# Side-chain edits in a minibinder against a Xanthomonadales MmcQ/YjbR family protein

The starting design was a 94-residue minibinder, modelled with its third and fourth helices against an MmcQ/YjbR family DNA-binding protein from Xanthomonadales. All structures, and all judgements of whether binding rose, fell or held, were computed rather than measured.

Target sequence: MDQTTLHAWLDPLPGVSHDIKWQDDLVYMVAGKMFAVYCFQGKNHGQISFKVEETRFLELTDQPHVIPAPYMARAHWVSVLPSAAWSPAEFKKVLLHAYQLVRARLPKKTQRELGAN

Starting binder sequence: GKREKIRLLRKAAGMNLSELEEFAREVENDAVSELLAGYLEEIEKFKNGASKKDVLDRIRAVSDVVADGEEDEEIKEAIQELADKIIEIVKALQ

Predicted complex (target, then binder):
């Protein structure tokens, strides 16, 4: 996983922006609300964290190398460690879903401004 | 339940740093404990030379994520009140 791949997947989505924050983190937001974080250097290099559905949280954190996201677990964020054996297709699926989950909680006016998707 | 969580968050929002450190060890609500642990870690990073801007921004970012995970508007408000207090504490450490 790298920044170029994430940009190609996520930047085209309506209302998505990204920024480098806190030295080591590439943060993706929809209408200013975070939905995914990729640690591209430093202590947690390779770790990807993102919002999941409450009903999937236990299932995901039961997998090898998938943990509750530090300090955000009660908000149903998970972190996938770089040692996880996830395919690019699996990552793309969960990151697009994280986008939809966070978008769905935006004010209805904001959702309409972003369009049908 | 929800009333207890609001009470604990608002209690914490009235505390200074030493009181928060003790409260975080004693509080028996997991959500409140997790949130306080995250804030205290950011304060520790600041004391150890992390950028003020990065620490304040991360406190706000985590608070927004945690608040957005709640359904109850009063709980969301209480989380943001606590976040404002934590930000005030970090600013006063300079």

Helix 3 lay along the target loop from Tyr71 to Arg74. Helix 4 crossed the target's Trp22, Met34, Met72 and Trp77, and the binder's following loop approached target Arg105. Each variant was made from, and compared with, the best design so far, called the reference. Residues below belong to the binder unless assigned to the target.

1. The first variant changed aspartate 68 to glutamate and glutamate 71 to isoleucine. Asp68 had formed a salt bridge with target Lys33 and a backbone hydrogen bond to target Arg105, while Glu71 paired with that arginine's charge. Predicted affinity was far lower, and no reliable pose emerged. Lengthening one acid and removing the other may have upset the pairing with this basic patch.

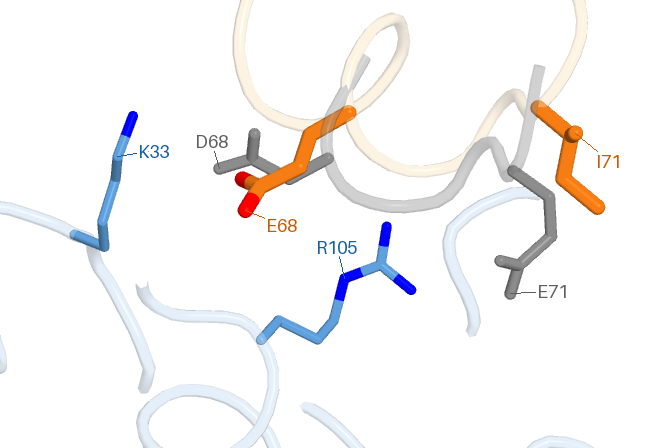
Aspartate 68 to glutamate and glutamate 71 to isoleucine near target Lys33 and Arg105, with old side chains gray, new ones orange and target residues blue. The close-ups each come from a single predicted structure, whose polar contacts are dashed; a bond that most other predictions lack is treated as absent in the text.

2. Arginine 58 to glutamate was combined with glutamate 70 to methionine. Arg58 had rested on target Trp22, and Glu70 had made a backbone hydrogen bond to target Arg105. The variant was a much poorer predicted binder and could not be placed with confidence. Arginine suits an aromatic face better than a carboxylate does, which may have contributed.

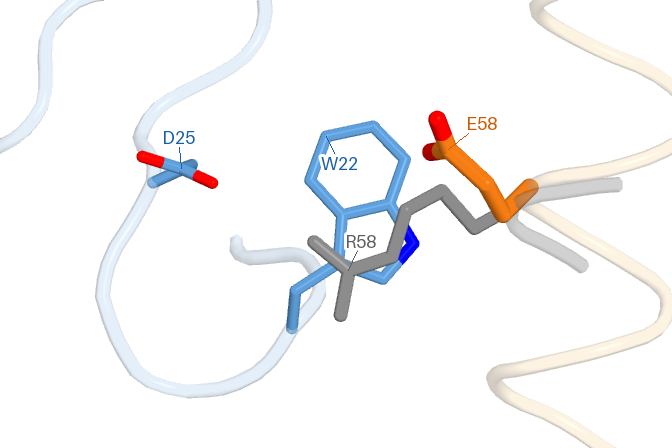
Arginine 58 to glutamate, beside target Trp22 and Asp25.

3. Helix 3 received aspartate 30 to valine and glutamate 41 to lysine. Asp30 had lain against target Arg74, and Glu41 had packed against and hydrogen-bonded to target Tyr71. The variant ranked lower. Both new residues kept the packing, but the tyrosine's hydrogen bond passed to Glu42. Glu34 lost its hold on the target loop, a plausible cost.

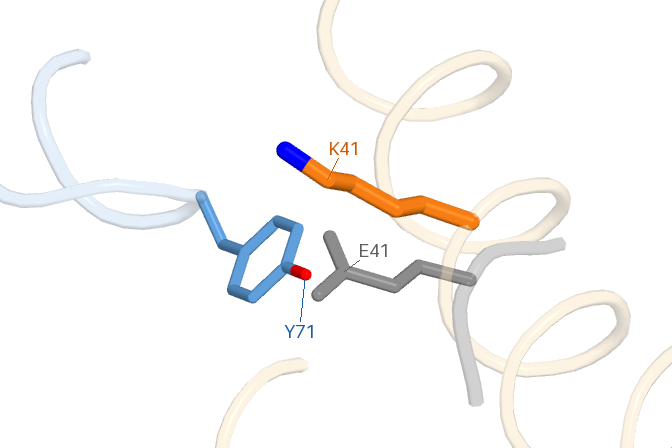
Glutamate 41 to lysine, next to target Tyr71.

4. Aspartate 30 to proline was paired with glycine 38 to alanine. Asp30 had contacted target Arg74, whereas Gly38 only grazed target Tyr71. The variant was predicted to bind better and became the reference. Ala38 packed against the tyrosine, Pro30 scarcely reached the arginine, and Glu34 exchanged its hydrogen bonds to the target backbone for a salt bridge with that arginine. Added packing and a steadier helix were possible reasons, since alanine favors helices and proline suits their beginnings.

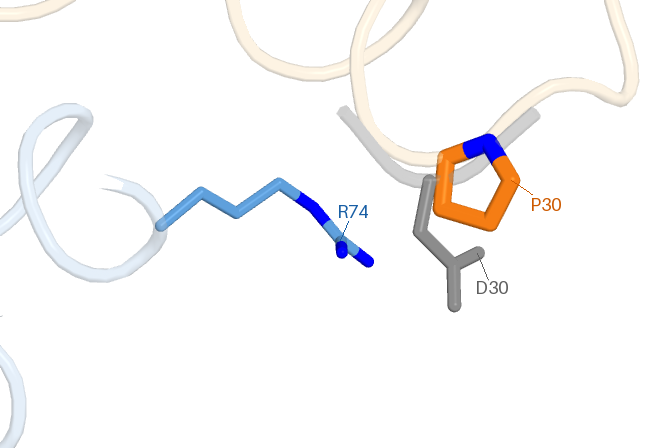
Aspartate 30 to proline, near target Arg74.

5. The next edits were proline 30 to glutamine and valine 65 to phenylalanine. Pro30 had brushed target Arg74, and Val65 had sat against target Met72 and Trp77. Predicted affinity fell sharply. Gln30 packed against the arginine and Phe65 additionally reached target Trp22, Met34 and Val37, but the binder shifted, pulling Glu34 and Glu41 off target Tyr71. The ring was probably too large for the original fit.

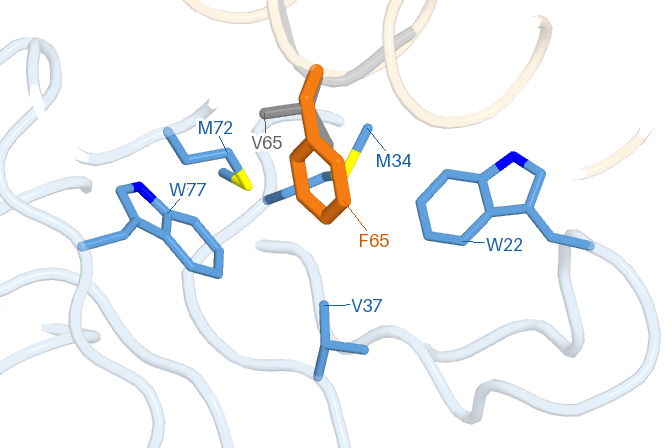
Valine 65 to phenylalanine among target Trp22, Met34, Val37, Met72 and Trp77, with the old binder overlaid on the new pose.

6. This variant combined alanine 37 to isoleucine, glutamate 41 to alanine and valine 65 to isoleucine. Ala37 had skimmed target Tyr71, Glu41 had hydrogen-bonded to it, and Val65 had met target Met72 and Trp77. It ranked far lower. Ile65 added target Met34, but Ile37 and Ala41 hardly touched the tyrosine and Glu34 left it. A looser grip on that ring may have outweighed the added contact.

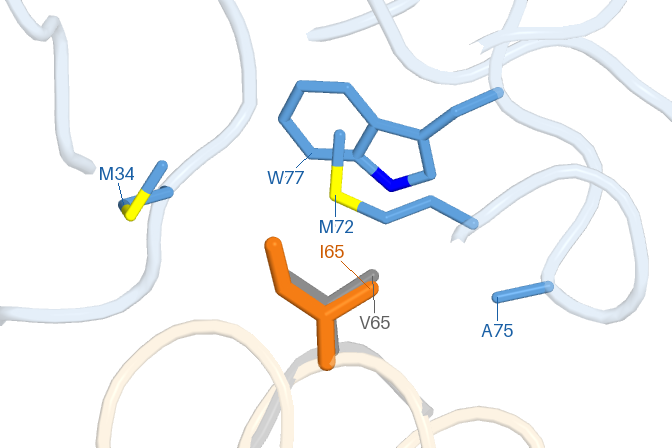
Valine 65 to isoleucine, with target Met34, Met72, Ala75 and Trp77.

7. Glutamate 41 to aspartate accompanied glutamate 70 to glutamine. The old residues had hydrogen-bonded to target Tyr71 and, through backbone, to target Arg105, respectively. The variant was predicted to bind worse. Asp41 kept only the packing, Gln70 retained the backbone bond, and Glu34 lost its salt bridge to target Arg74. Removing a negative charge near target Arg105 may also have mattered.

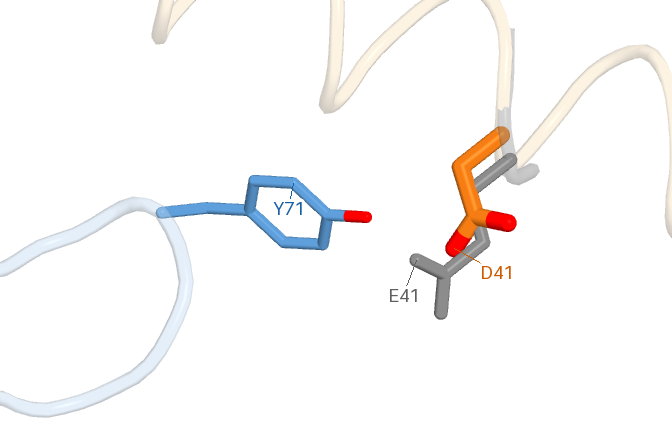
Glutamate 41 to aspartate, beside target Tyr71.

8. Helix 4 received valine 65 to isoleucine and aspartate 68 to glutamate. Val65 had contacted target Met72 and Trp77, and Asp68 had engaged target Lys33 and Arg105. The pair was predicted to destabilize the complex greatly. Those contacts nevertheless survived, and Ile65 added target Met34, so the contacts did not explain the loss. Each edit added a carbon, perhaps crowding a close fit.

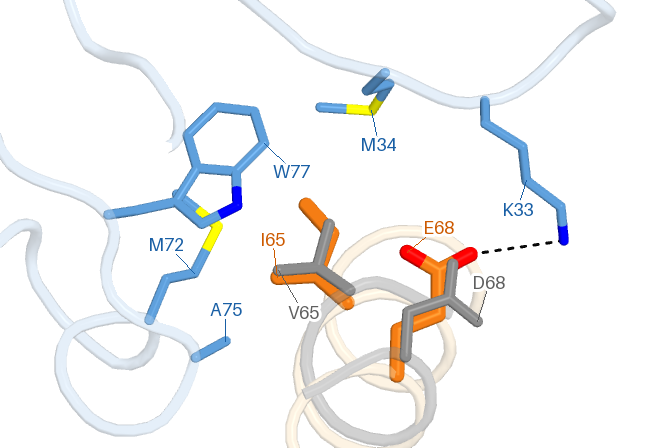
Valine 65 to isoleucine and aspartate 68 to glutamate, with target Lys33, Met34, Met72 and Trp77.

9. Glutamate 34 to serine, valine 65 to alanine and lysine 85 to glutamate were made together. Glu34 had contacted target Tyr71 and Arg74, Val65 had contacted target Met72 and Trp77, and Lys85 had no lasting partner on the target. Predicted affinity was much lower, with no dependable pose. Shortening side chains on both contacting helices probably removed too much of the interface.

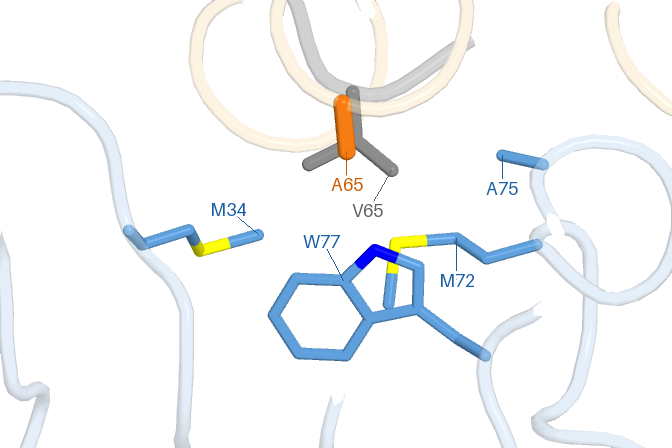
Valine 65 to alanine, facing target Met34, Met72, Ala75 and Trp77.

10. The edits were glutamate 34 to leucine, aspartate 57 to serine and aspartate 68 to glutamate. These acids had formed salt bridges with target Arg74, Lys21 and Lys33, respectively. The variant was a far poorer predicted binder. Ser57 kept a hydrogen bond to target Trp22 and Glu68 kept the backbone bond to target Arg105, but the salt bridges all disappeared, the likely cause.

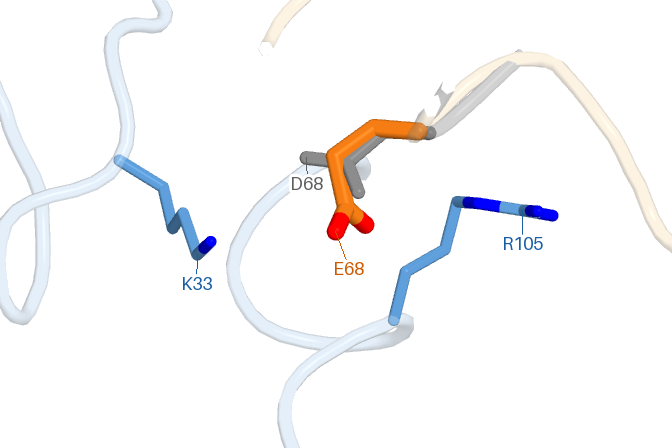
Aspartate 68 to glutamate, near target Lys33 and Arg105.

11. Glutamate 41 to aspartate was combined with isoleucine 86 to valine. Glu41 had packed against and hydrogen-bonded to target Tyr71, while Ile86, in helix 5, made no persistent target contact. Predicted affinity was higher, and the variant became the reference. Asp41 kept only the packing and Val86 stayed off the target, leaving the gain unexplained by contacts. The contrast with variant 7 suggested that the accompanying edit mattered in one or both.

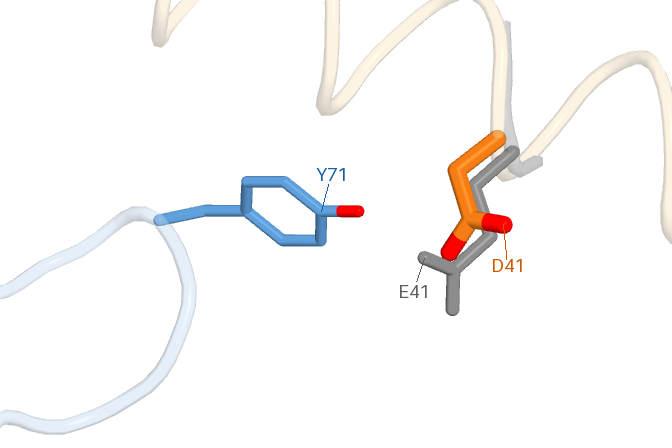
Glutamate 41 to aspartate, with target Tyr71.

12. This variant carried aspartate 41 to glutamine, aspartate 57 to glutamate and glutamate 71 to proline. Asp41 had touched target Tyr71, Asp57 had bonded to target Lys21 and Trp22, and Glu71 had paired with target Arg105. It was predicted to bind far worse. Gln41 hydrogen-bonded to the tyrosine, but Glu57 barely reached its partners, and both Pro71 and Glu70 lost the arginine. These losses at opposite ends of helix 4 probably dominated.

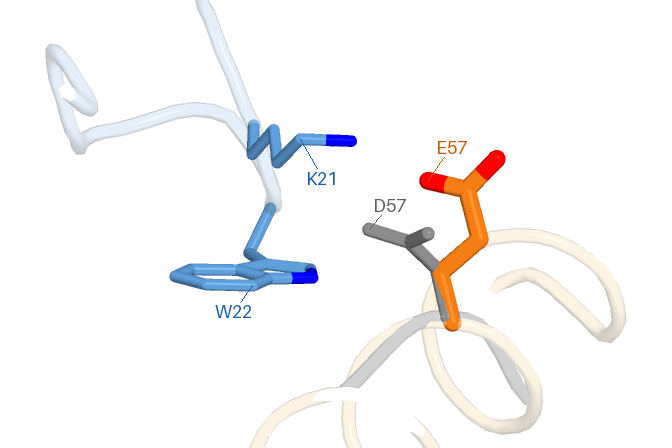
Aspartate 57 to glutamate, beside target Lys21 and Trp22.

13. Helix 4 received lysine 52 to isoleucine, valine 66 to glutamine and glycine 69 to alanine. Lys52 had no stable target contact, Val66 had grazed target Tyr71 and Ala75, and Gly69 had grazed target Ala75 and Arg105. The variant ranked higher and became the reference. Gln66 hydrogen-bonded to the backbone of target Tyr71, Ala69 packed against target Ala75, and Ile52 stayed clear. Pro30 and Ala31 settled against target Arg74, although Glu34 lost its salt bridge there. A closer fit to the target loop was the likely benefit.

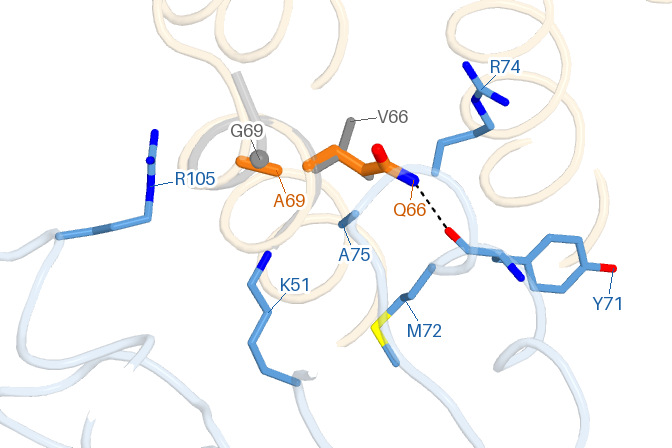
Valine 66 to glutamine and glycine 69 to alanine, with target Tyr71, Met72, Arg74, Ala75 and Arg105.

14. Aspartate 41 to arginine, valine 62 to isoleucine and glutamine 66 to phenylalanine came next. All the old residues had contacted target Tyr71, Asp41 now with a hydrogen bond, Val62 by packing and Gln66 at its backbone. Predicted affinity dropped steeply, and the pose was uncertain. The larger side chains may have crowded the tyrosine, and phenylalanine could not replace glutamine's hydrogen bond.

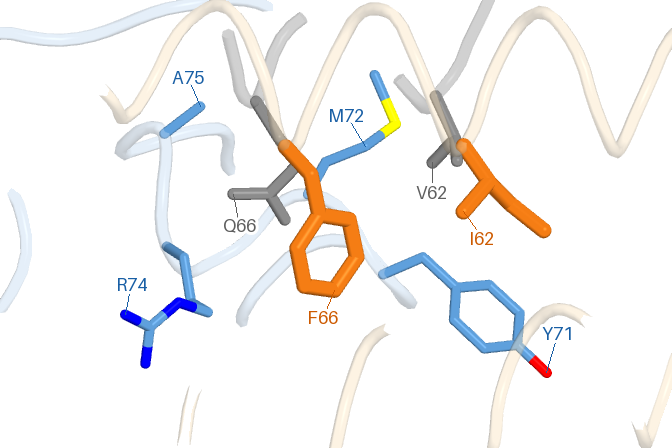
Glutamine 66 to phenylalanine and valine 62 to isoleucine, near target Tyr71, Met72, Arg74 and Ala75.

15. Alanine 31 to arginine was paired with glutamate 70 to proline. Ala31 had rested against target Arg74, and Glu70 had made a backbone hydrogen bond to target Arg105. The variant was a poorer predicted binder. Arg31 kept the packing but brought like charges together. Pro70 lost the target, and Asp68 separated from target Lys33, suggesting a distorted binder loop.

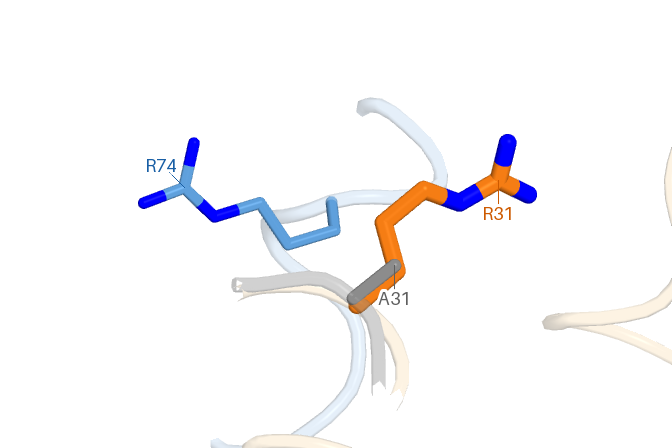
Alanine 31 to arginine, next to target Arg74.

16. The edits were aspartate 54 to glutamate and valine 65 to leucine. Asp54 had lain against target Trp22, and Val65 against target Met72 and Trp77. The variant ranked much lower. Leu65 added target Ala75, but Glu54 scarcely touched the tryptophan it faced and Val62 left target Tyr71. The longer side chains may have disturbed the seating of helix 4.

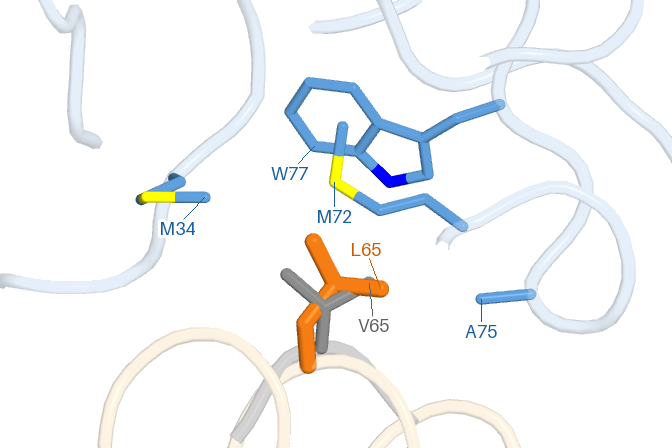
Valine 65 to leucine, among target Met34, Met72, Ala75 and Trp77.

17. Phenylalanine 23 to glutamate, phenylalanine 46 to leucine and glutamate 77 to lysine altered helices 2, 3 and 5. None of the old residues had held a steady target contact. Predicted affinity was essentially unchanged, and the reference was retained. The new residues also stayed off the target, which probably explained the tolerance.

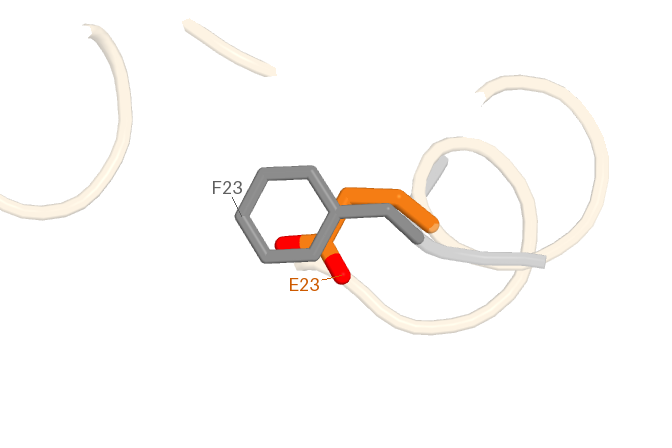
Phenylalanine 23 to glutamate, with no target residue close enough to draw.

18. Proline 30 to glutamine was combined with arginine 58 to leucine. The old residues had packed against target Arg74 and Trp22, respectively. The variant was predicted to destabilize the complex. Both contacts persisted, and Gln30 added a hydrogen bond to the arginine. However, Asp57 lost target Lys21 and Trp22, and Ala37 left target Tyr71, suggesting that Arg58 or Pro30 had helped position other contacts.

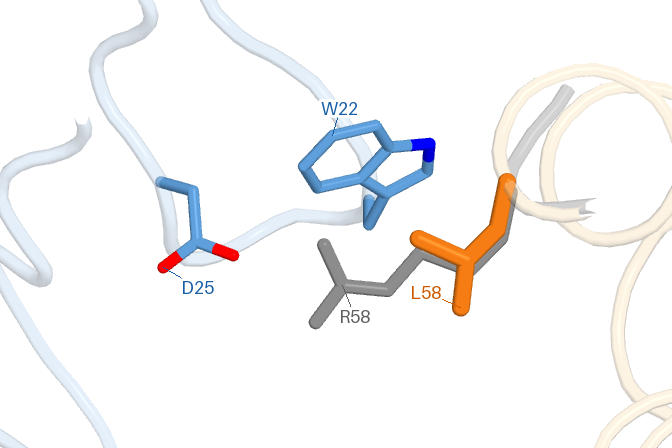
Arginine 58 to leucine, beside target Trp22 and Asp25.

19. Helix 4 received arginine 58 to glutamate, valine 62 to arginine and valine 65 to leucine. The old residues had contacted the target at Trp22, at Tyr71, and at Met72 and Trp77, respectively. The variant was predicted to bind much worse. The binder shifted, Glu58 and Arg62 met target Tyr71, and Leu65 left target Trp77 while reaching target Trp22 and Met34. Helix 3 lost much of its packing, probably displaced by the added bulk.

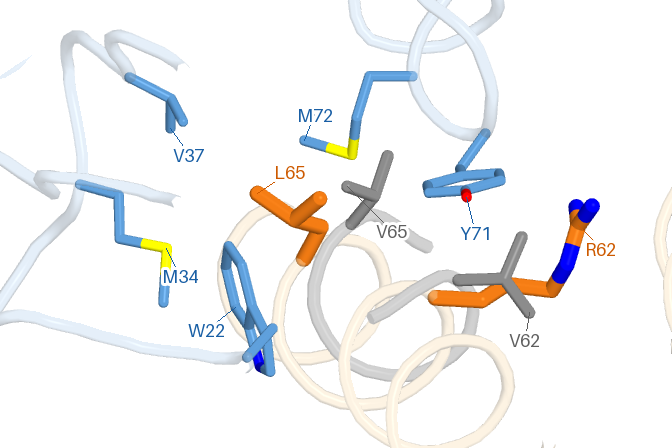
Valine 65 to leucine and valine 62 to arginine near target Trp22, Met34, Tyr71 and Met72, with the old binder overlaid on the new pose.

The best design overall was variant 13, which retained the edits of variants 4 and 11. It was predicted to bind far better than the starting design, with a confidently modelled interface.

Final binder sequence: GKREKIRLLRKAAGMNLSELEEFAREVENPAVSELLAAYLDEIEKFKNGASIKDVLDRIRAVSDVQADAEEDEEIKEAIQELADKVIEIVKALQ

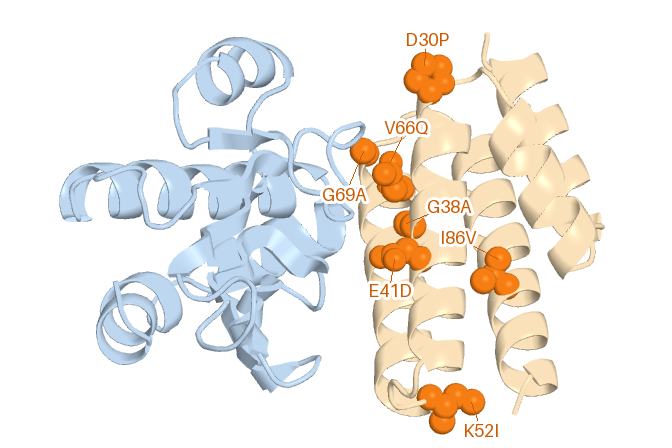
The whole final complex, with the target pale blue, the binder pale orange and side chains that differ from the start as orange spheres.

The predictions favored a close fit around the target loop from Tyr71 to Ala75, although edits always came in groups and individual preferences remained inferences. Compact residues suited this loop: Pro30 and Ala31 at target Arg74, Ala37, Ala38 and Val62 at target Tyr71, and Ala69 at target Ala75. Asp41 hydrogen-bonded to the tyrosine, while Glu34 and Gln66 bonded to the loop's backbone.

Along helix 4, the predictions favored valine at position 65, against target Met72 and Trp77, since every variant with a larger or smaller residue there ranked far lower. Asp54, Arg58 and Ala61 covered target Trp22. The target's basic residues were best met by acids, with Asp57 at Lys21, Asp68 at Lys33 and Glu71 at Arg105, beside the backbone bond from Glu70. The predictions disfavored lengthening those aspartates, removing those charges, placing proline at position 70 or 71, and adding bulk at positions 62 and 65, even when it brought more contacts.